The target was large ribosomal subunit protein uL22 from the Terrabacteria group.

Target sequence: MEVKAIIKGVRISPIKLRLTADMIRGKSVSEAKNIVNNYNSKPARIIKKALDSVVANAVNNNKLDENKLYVKEVRIDMGQVLKRRVPGSRGSIDKNDHRTSHVVIVVDEK

Starting antibody Fv, with the heavy and light chains each numbered sequentially: VH: EVQLVQSGAEVKKPGESLKISCKGSGYNVTKSFIGWVRQMPGKGLEWMGIILIRFSFTRYSPSFQGQVTISADKSISTAYLQWSSLKASDTAMYYCARYNEDLVAFDFWGQGTLVTVSS VL: DIVMTQSPDSLAVSLGERATINCKSSQSLDDDDDYDYVSAWYQQKPGQPPKLLIYWDTDRESGVPDRFSGSGSGTDFTLTISSLQAEDVAVYYCQQYYYNSWTFGQGTKVEIK

Backbone model:
């Protein structure tokens, strides 16, 4: 049984999340937790939040055995670009725009 | 102070094995990525791969996959680049560099290890 | 495979004049993924390891003089040295990050005319 969680609108660029996502893709939940709990970085803290959410849903709401779960998918989608406007600006796209991300994580039974 | 200190220059013959090292200090090397970059004589920089030392998570450039082994010993804060059988074309300067995830760039570089492979 | 092509391969510039180095990625521009690319620029002086100058397309690394500036996005990047100094004689490399892959350009040698 697959269980999915989505964390939307995280204020970090997808570019900064994808290496950490790659580290946990395909790992057992136990291995993935070890990585994100012990890697002290902003990307890891964000991925940890998504992982904890999907595991809690799988265990508590769907009664799955955490020891049989693995990370089937981690996808980093681009979210809304948050436009920052200087007073008097034309409203065009600015390099100071803040990128956001959606973190999609899927766990499944081994 | 952040330091990446590489092992000394090597002179080898084709077919020999070699393992060169990159030891970090002045920050928690085991919680950061170390990249390896080749520079052939008179040529440019080539990214070879990256390792997160604490978990031995590695990612290789397609051009170097299967050609070298990147590894680490977290107990001594050291990353390694290793060949099982050197070729003359492996003659180059090899750099290790710290990957900074916040910058998405290599922000600190070792001094380099010159490897010479000749008959 | 992504190829980063710098132009020119070398350039000679008088002291105090502007130097401009261009870098182009072979990656397709057909996608709406301009936000998936990020570039950096490195300086390598003779006998020294590379040094980070510019990251995240336009941001200057700490300690880098403000005569160095980066511009561009997507697959087209430019390094500008607004007023060349003697200590700026070096080879300059662009580098693109895309989906956990780092690709360097071939380098541009900058000399004093």
């Amino acid at each position: 049984m697959e269980v999915k969680a989505i964390i939307k609108g995280v204020r970090i660029s997808p570019i900064k999340l994808r290496l950490t996502a790659d580290m946990i893709r395909g790992k057992s939940v136990s291995e993935a937790k070890n990585i994100v709990n012990n890697y002290n970085s902003k990307p890891a803290r964000i991925i940890k939040k998504a992982l904890d959410s999907v595991v809690a849903n799988a265990v508590n709401n769907n009664k799955l055995d955490e020891n049989k779960l693995y990370v089937k998918e981690v996808r980093i989608d681009m979210g809304q670009v948050l436009k920052r406007r200087v007073p008097g600006s034309r409203g065009s796209i600015d390099k100071n725009d803040h990128r956001t991300s959606h973190v999609v994580i899927v766990v499944d039974e081994k | 102070e952040v330091q990446l200190v590489q092992s000394g220059a090597e002179v080898k013959k084709p077919g020999e094995s070699l393992k060169i090292s990159c030891k970090g200090s002045g920050y928690n090397v085991t919680k950061s990525f170390i990249g390896w970059v080749r520079q052939m004589p008179g040529k440019g920089l080539e990214w070879m791969g990256i390792i997160l030392i604490r978990f031995s998570f590695t990612r290789y450039s397609p051009s170097f996959q299967g050609q070298v082994t990147i590894s680490a010993d977290k107990s001594i804060s050291t990353a390694y680049l290793q060949w099982s059988s050197l070729k003359a074309s492996d003659t180059a300067m090899y750099y290790c560099a710290r990957y900074n995830e916040d910058l998405v760039a290599f922000d600190f570089w070792g001094q380099g290890t010159l490897v010479t492979v000749s008959s | 495979d992504i190829v980063m092509t710098q132009s020119p391969d070398s350039l000679a510039v008088s002291l105090g004049e502007r130097a401009t180095i261009n870098c182009k990625s072979s990656q397709s521009l057909d996608d709406d993924d301009d936000y998936d690319y990020v570039s950096a620029w490195y300086q390598q002086k003779p006998g020294q390891p590379p040094k980070l100058l510019i990251y995240w397309d336009t941001d200057r690394e700490s300690g880098v003089p403000d005569r160095f500036s980066g511009s561009g996005s997507g697959t087209d990047f430019t390094l500008t040295i607004s007023s060349l100094q003697a200590e700026d004689v070096a080879v300059y490399y662009c580098q693109q990050y895309y989906y956990n892959s780092w690709t360097f350009g071939q380098g541009t040698k900058v000399e004093i005319k």

All structures and outcomes described here were computed, and none was measured in an experiment.

## Trial 1: Heavy 104

Mutating heavy Val104 to Tyr was predicted to be strongly unfavorable. In CDR-H3, the valine had rested against Ile15 and Lys16 on a target helix. With tyrosine, the complex could not be modelled reliably, which suggested that a site suited to a compact aliphatic group had no room for a large ring. The starting design remained the current lead.

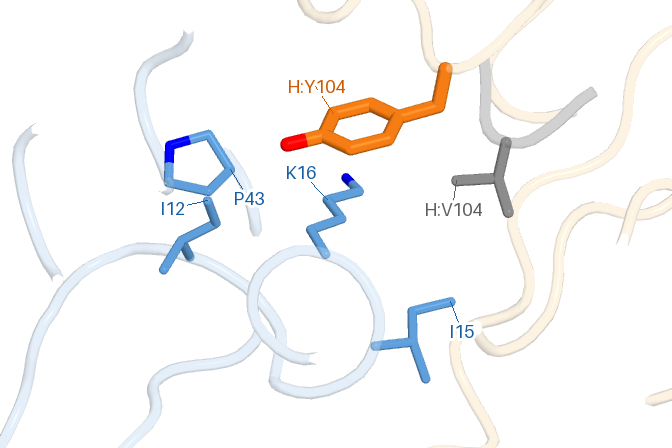
Heavy Val104 to Tyr near target Ile15 and Lys16, with the old side chain gray, the new one orange and target residues blue. These views use one predicted model apiece and draw its polar contacts as dashes; some don't hold up in repeat predictions, and the text doesn't count them.

## Trial 2: Heavy 54

The binder bearing heavy Arg54 to Gly was predicted to perform like the current lead. This CDR-H2 arginine had packed against target Asn38, whereas glycine made no consistent contact. Heavy Lys31 gained a hydrogen bond to the Asn38 backbone and light Trp56 reached target Asn96, perhaps offsetting the loss. The mutation was not kept.

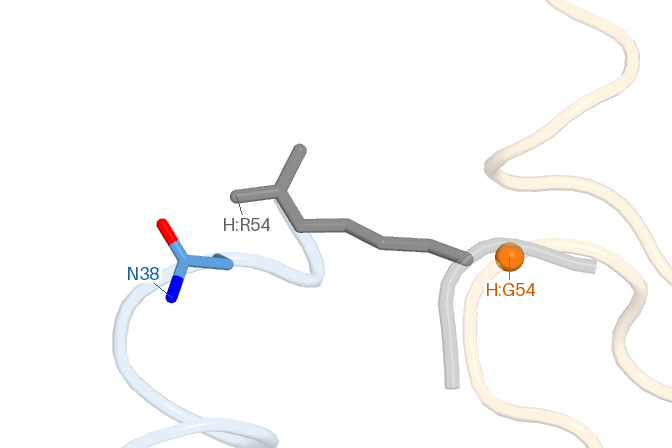
Heavy Arg54 to Gly beside target Asn38.

## Trial 3: Heavy 52

Heavy Leu52 to Ile was predicted to weaken binding greatly. The CDR-H2 leucine had lain against target Met23 and Tyr39, but the isoleucine variant yielded no trustworthy binding geometry. The two residues have the same size and similar hydrophobicity, so shape was the likely cause: isoleucine branches closer to the backbone. Leucine stayed.

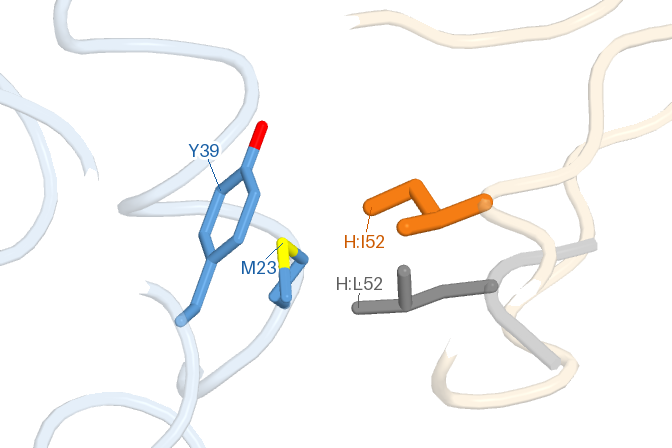
Heavy Leu52 to Ile with target Met23 and Tyr39.

## Trial 4: Light 35

With light Tyr35 mutated to Asn, the modelled complex was about as tight as that of the current lead. The CDR-L1 tyrosine had packed against Met78 and Arg99 on the target's strands and formed a backbone hydrogen bond with Arg99. Asparagine gave up the packing on Arg99 but preserved the other two interactions, so the ring appeared dispensable. The change was not adopted.

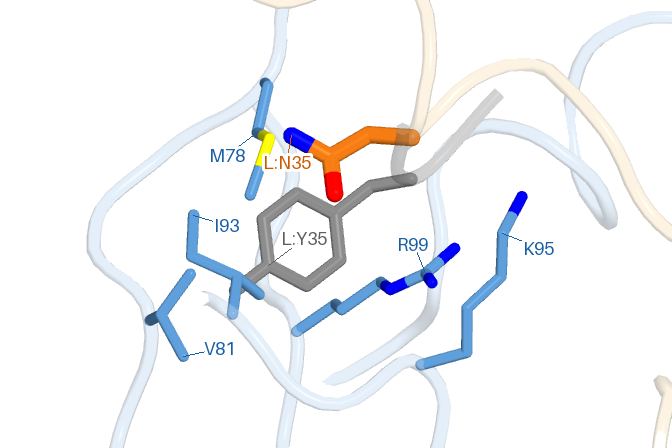
Light Tyr35 to Asn near target Met78, Val81 and Arg99.

## Trial 5: Light 35

Light Tyr35 to Gln had essentially no predicted effect. Like asparagine, the longer amide retained the contact with target Met78 and the backbone hydrogen bond to target Arg99, while losing the packing against that arginine. A bond made through the main chain can survive a change of side chain, which may explain both results. Tyrosine was retained.

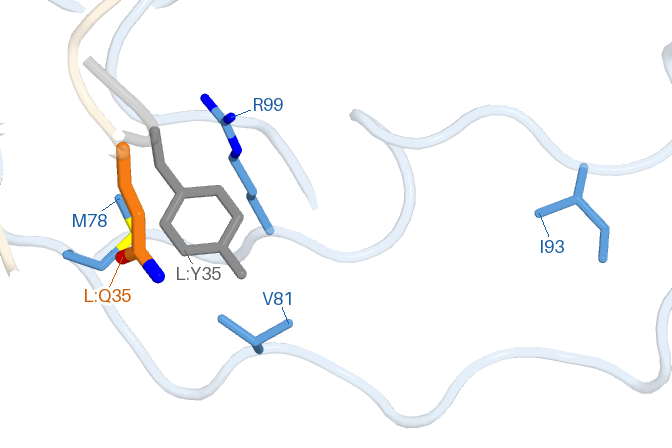
Light Tyr35 to Gln near target Met78, Val81 and Arg99.

## Trial 6: Heavy 54, light 33 and light 100

The binder bearing heavy Arg54 to Lys, light Asp33 to Asn and light Asn100 to Thr outperformed the current lead in the predictions. Heavy Lys54 replaced the arginine's packing on target Asn38 with a hydrogen bond to its backbone. In CDR-L3, light Asn100 had packed on target Leu19 and hydrogen-bonded to its backbone. Threonine lost that bond but packed on both Arg18 and Leu19, plausibly helped by its methyl group. Light residue 33 had no lasting target contact in either form.

No mutation could be credited individually, and all three were carried forward in the new lead.

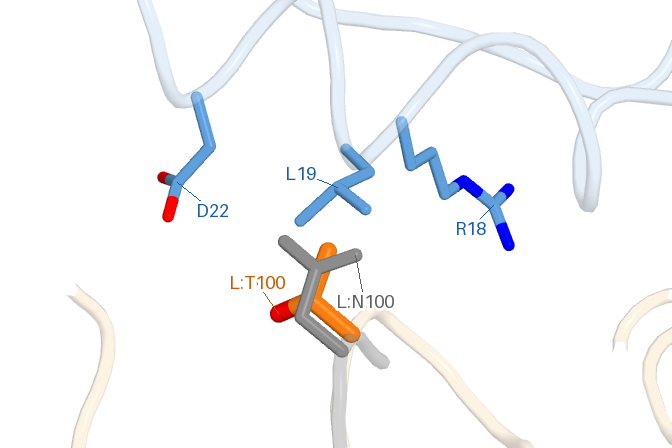
Light Asn100 to Thr with target Arg18, Leu19 and Asp22.

## Trial 7: Light 37

Light Tyr37 to His left predicted binding about unchanged. Both rings merely grazed target Ile15, so this CDR-L1 position probably had little to gain or lose from the exchange. The current lead stood.

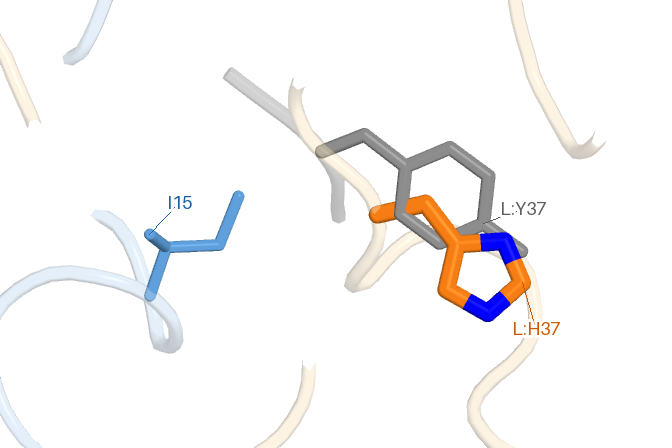
Light Tyr37 to His near target Ile15.

## Trial 8: Heavy 57

The complex bearing heavy Phe57 to Leu was computed to be much like that of the current lead. In CDR-H2, phenylalanine had covered target Asp22 and Met23. Leucine touched Met23 and Ile35 instead, and heavy Phe33 also gained contact with Met23. One set of packing contacts seemed to substitute for another, and the mutation was set aside.

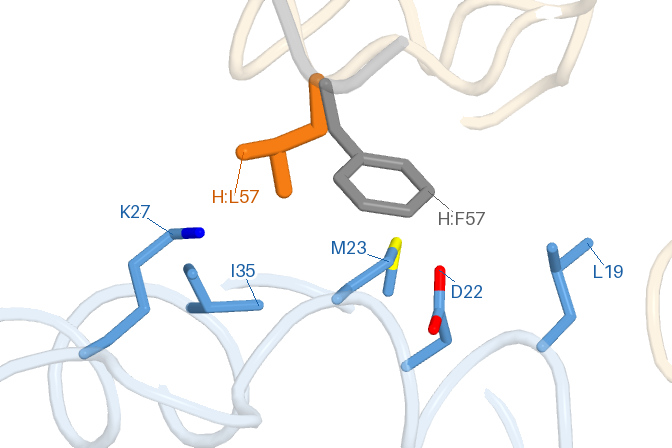
Heavy Phe57 to Leu among target Asp22, Met23 and Ile35.

## Trial 9: Light 58

Light Thr58 to Ser was neutral in the predictions. The CDR-L2 threonine had no regular contact with the target, and serine only brushed target Lys95. Removing a methyl group at the edge of the interface apparently mattered little, and threonine stayed.

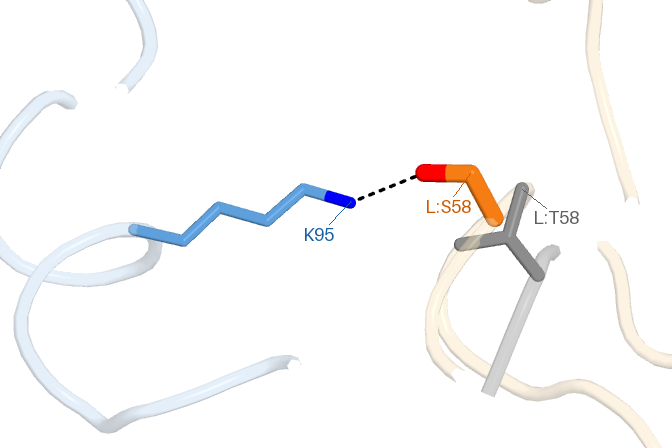
Light Thr58 to Ser near target Lys95.

## Trial 10: Heavy 31

The binder bearing heavy Lys31 to Gln was predicted to outperform the current lead. The CDR-H1 lysine had only skimmed target Asn38 and Tyr39. Glutamine hydrogen-bonded to the backbone of Asn38 and Asn40 and packed against Tyr39, while light Tyr35 gained contact with target Val81. An amide can both donate and accept hydrogen bonds, which probably suited the exposed main chain where this target helix ran into a loop. This variant became the current lead.

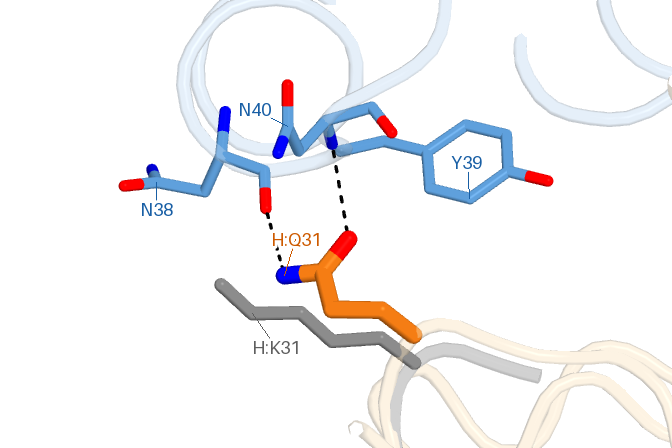
Heavy Lys31 to Gln with target Asn38, Tyr39 and Asn40.

## Trial 11: Heavy 55, light 38 and light 99

Together, heavy Phe55 to Glu, light Val38 to Ser and light Tyr99 to Arg weakened predicted binding greatly. Heavy Phe55 had spanned target Met23, Ile35, Asn38 and Tyr39, of which glutamate kept only Met23. Light Ser38 hardly reached target Ile15, where valine had packed. Light Arg99 likewise gave up most of the tyrosine's contact with target Arg18 and placed like charges near each other. Heavy Val104 also lost target Lys16, and light Trp56 lost target Ser13.

Reduced nonpolar packing was a plausible cause, although the three effects could not be separated. All three mutations were discarded.

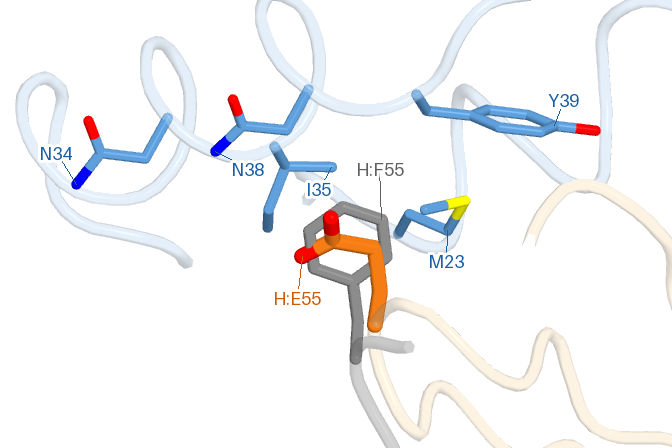
Heavy Phe55 to Glu with target Met23, Ile35, Asn38 and Tyr39.

## Trial 12: Heavy 33, heavy 101 and light 34

With heavy Phe33 to Trp, heavy Glu101 to Asp and light Asp34 to Ser, the modelled complex was likely no tighter or looser than that of the current lead. In CDR-H1, tryptophan kept the phenylalanine's contact with target Leu19, added Met23 and hydrogen-bonded to Tyr39. In CDR-H3, the shorter aspartate lost the glutamate's hydrogen bond to that same tyrosine. Light residue 34 made no stable contact before or after, while heavy Gln31 and Arg59 gained packing on target Asn40 and Asp22, respectively. Gains and losses may have cancelled, and none of the mutations was kept.

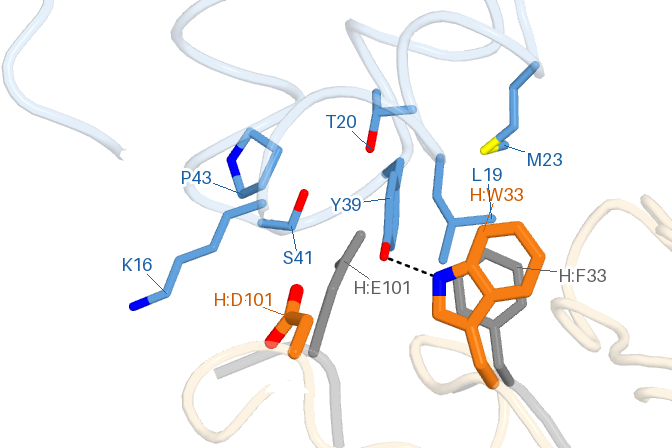
Heavy Phe33 to Trp and heavy Glu101 to Asp near target Leu19, Met23 and Tyr39.

## Trial 13: Heavy 52, heavy 57 and light 99

Combining heavy Leu52 to Tyr, heavy Phe57 to Lys and light Tyr99 to Asp was predicted to be highly unfavorable. The original residues had packed against target Met23 and Tyr39, Asp22 and Met23, and Arg18, respectively. No dependable model of the mutant complex emerged, so there were no new contacts to inspect. The result was consistent with a strict shape requirement at heavy 52, but either new charge could also have been responsible. The current lead was retained.

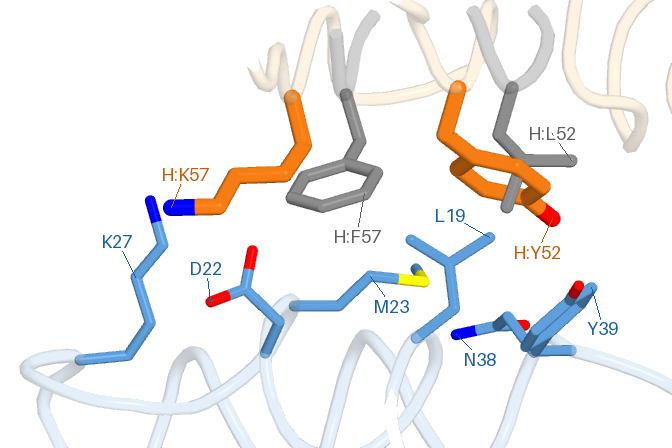
Heavy Phe57 to Lys and heavy Leu52 to Tyr near target Asp22, Met23 and Tyr39.

## Trial 14: Heavy 57

The binder bearing heavy Phe57 to Val surpassed the current lead in the predictions. Valine kept the contact with target Met23 but not with Asp22. Heavy Phe33 gained packing on target Met23 and Tyr39, and heavy Gln31 on Asn40. Meanwhile, heavy Leu52 lost Met23, and heavy Arg59 lost its salt bridge to Asp22.

The small side chain may have let CDR-H1 settle more snugly. However, leucine had also brought heavy Phe33 onto Met23 without benefit, so the contacts explained the gain only in part. Valine was carried forward.

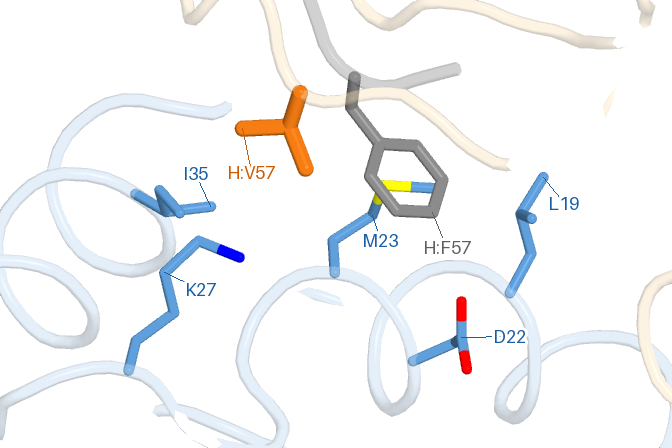
Heavy Phe57 to Val near target Leu19, Asp22 and Met23.

## Trial 15: Heavy 33, heavy 59 and light 36

Heavy Phe33 to His, heavy Arg59 to Asn and light Asp36 to Thr together weakened predicted binding. Histidine held on to target Leu19 and Tyr39 but lost Met23. Light Thr36 forfeited the aspartate's salt bridge to target Arg18 and only grazed Ile15. Heavy Asn59 hydrogen-bonded to target Asp22, which the arginine had by then scarcely touched, and heavy Leu52 and Glu101 gained packing on target Met23 and Pro43, respectively. The losses apparently outweighed these gains, though no single mutation could be blamed. The set was rejected.

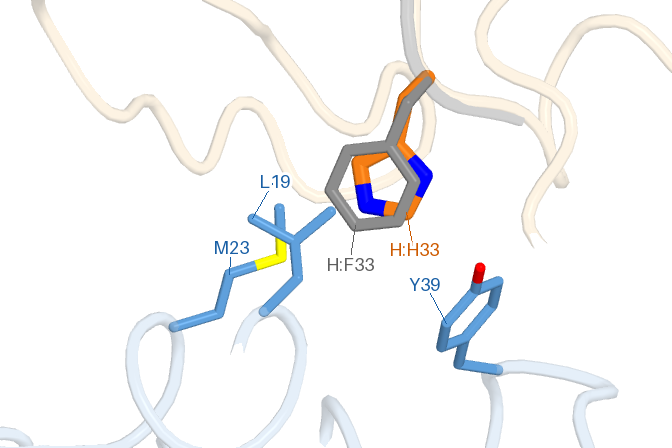
Heavy Phe33 to His with target Leu19, Met23 and Tyr39.

## The final design

The best design was the lead from trial 14, which combined heavy Lys31 to Gln, Arg54 to Lys and Phe57 to Val with light Asp33 to Asn and Asn100 to Thr. It was predicted to be far better than the starting antibody, and its interface was modelled with confidence.

Final sequence: VH: EVQLVQSGAEVKKPGESLKISCKGSGYNVTQSFIGWVRQMPGKGLEWMGIILIKFSVTRYSPSFQGQVTISADKSISTAYLQWSSLKASDTAMYYCARYNEDLVAFDFWGQGTLVTVSS VL: DIVMTQSPDSLAVSLGERATINCKSSQSLDDDNDYDYVSAWYQQKPGQPPKLLIYWDTDRESGVPDRFSGSGSGTDFTLTISSLQAEDVAVYYCQQYYYTSWTFGQGTKVEIK

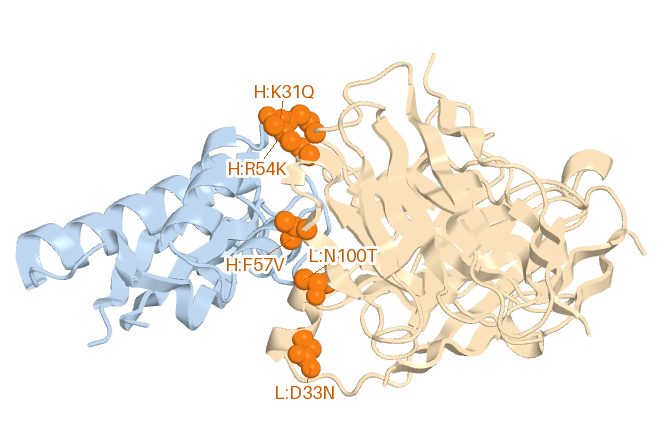
The final complex, with the target pale blue, the binder pale orange and side chains that differed from the start shown as orange spheres.

## What the target wanted from a binder

The predictions favored closely fitted nonpolar side chains over the target's helices. Target Ile15 was covered by heavy Val104 and light Val38, Trp56 and Tyr97. Target Leu19 was met by heavy Phe33, Ile50 and Tyr99 and light Thr100 and Trp102. Heavy Phe33, Leu52, Phe55 and Val57 shared the patch formed by target Met23, Ile35 and Tyr39. Single mutations gave the clearest support for valine at heavy 104, leucine at heavy 52 and valine at heavy 57.

Around this core, the models favored glutamine at heavy 31 to bond with the backbone of target Asn38 and Asn40. They also retained heavy Glu101, which reached target Thr20 and Tyr39, and placed acidic light Asp36 and Asp59 opposite target Arg18 and Lys95, although these residues were never tested alone. Heavy 54 and light 35, 37 and 58 tolerated the single substitutions tried.

The predictions argued most directly against a bulky ring at heavy 104 and a β-branched residue at heavy 52. More tentatively, because the evidence came from combined mutations, they disfavored charged or small polar replacements for the packing residues at heavy 55 and 57 and light 38 and 99, and loss of the salt bridge at light 36.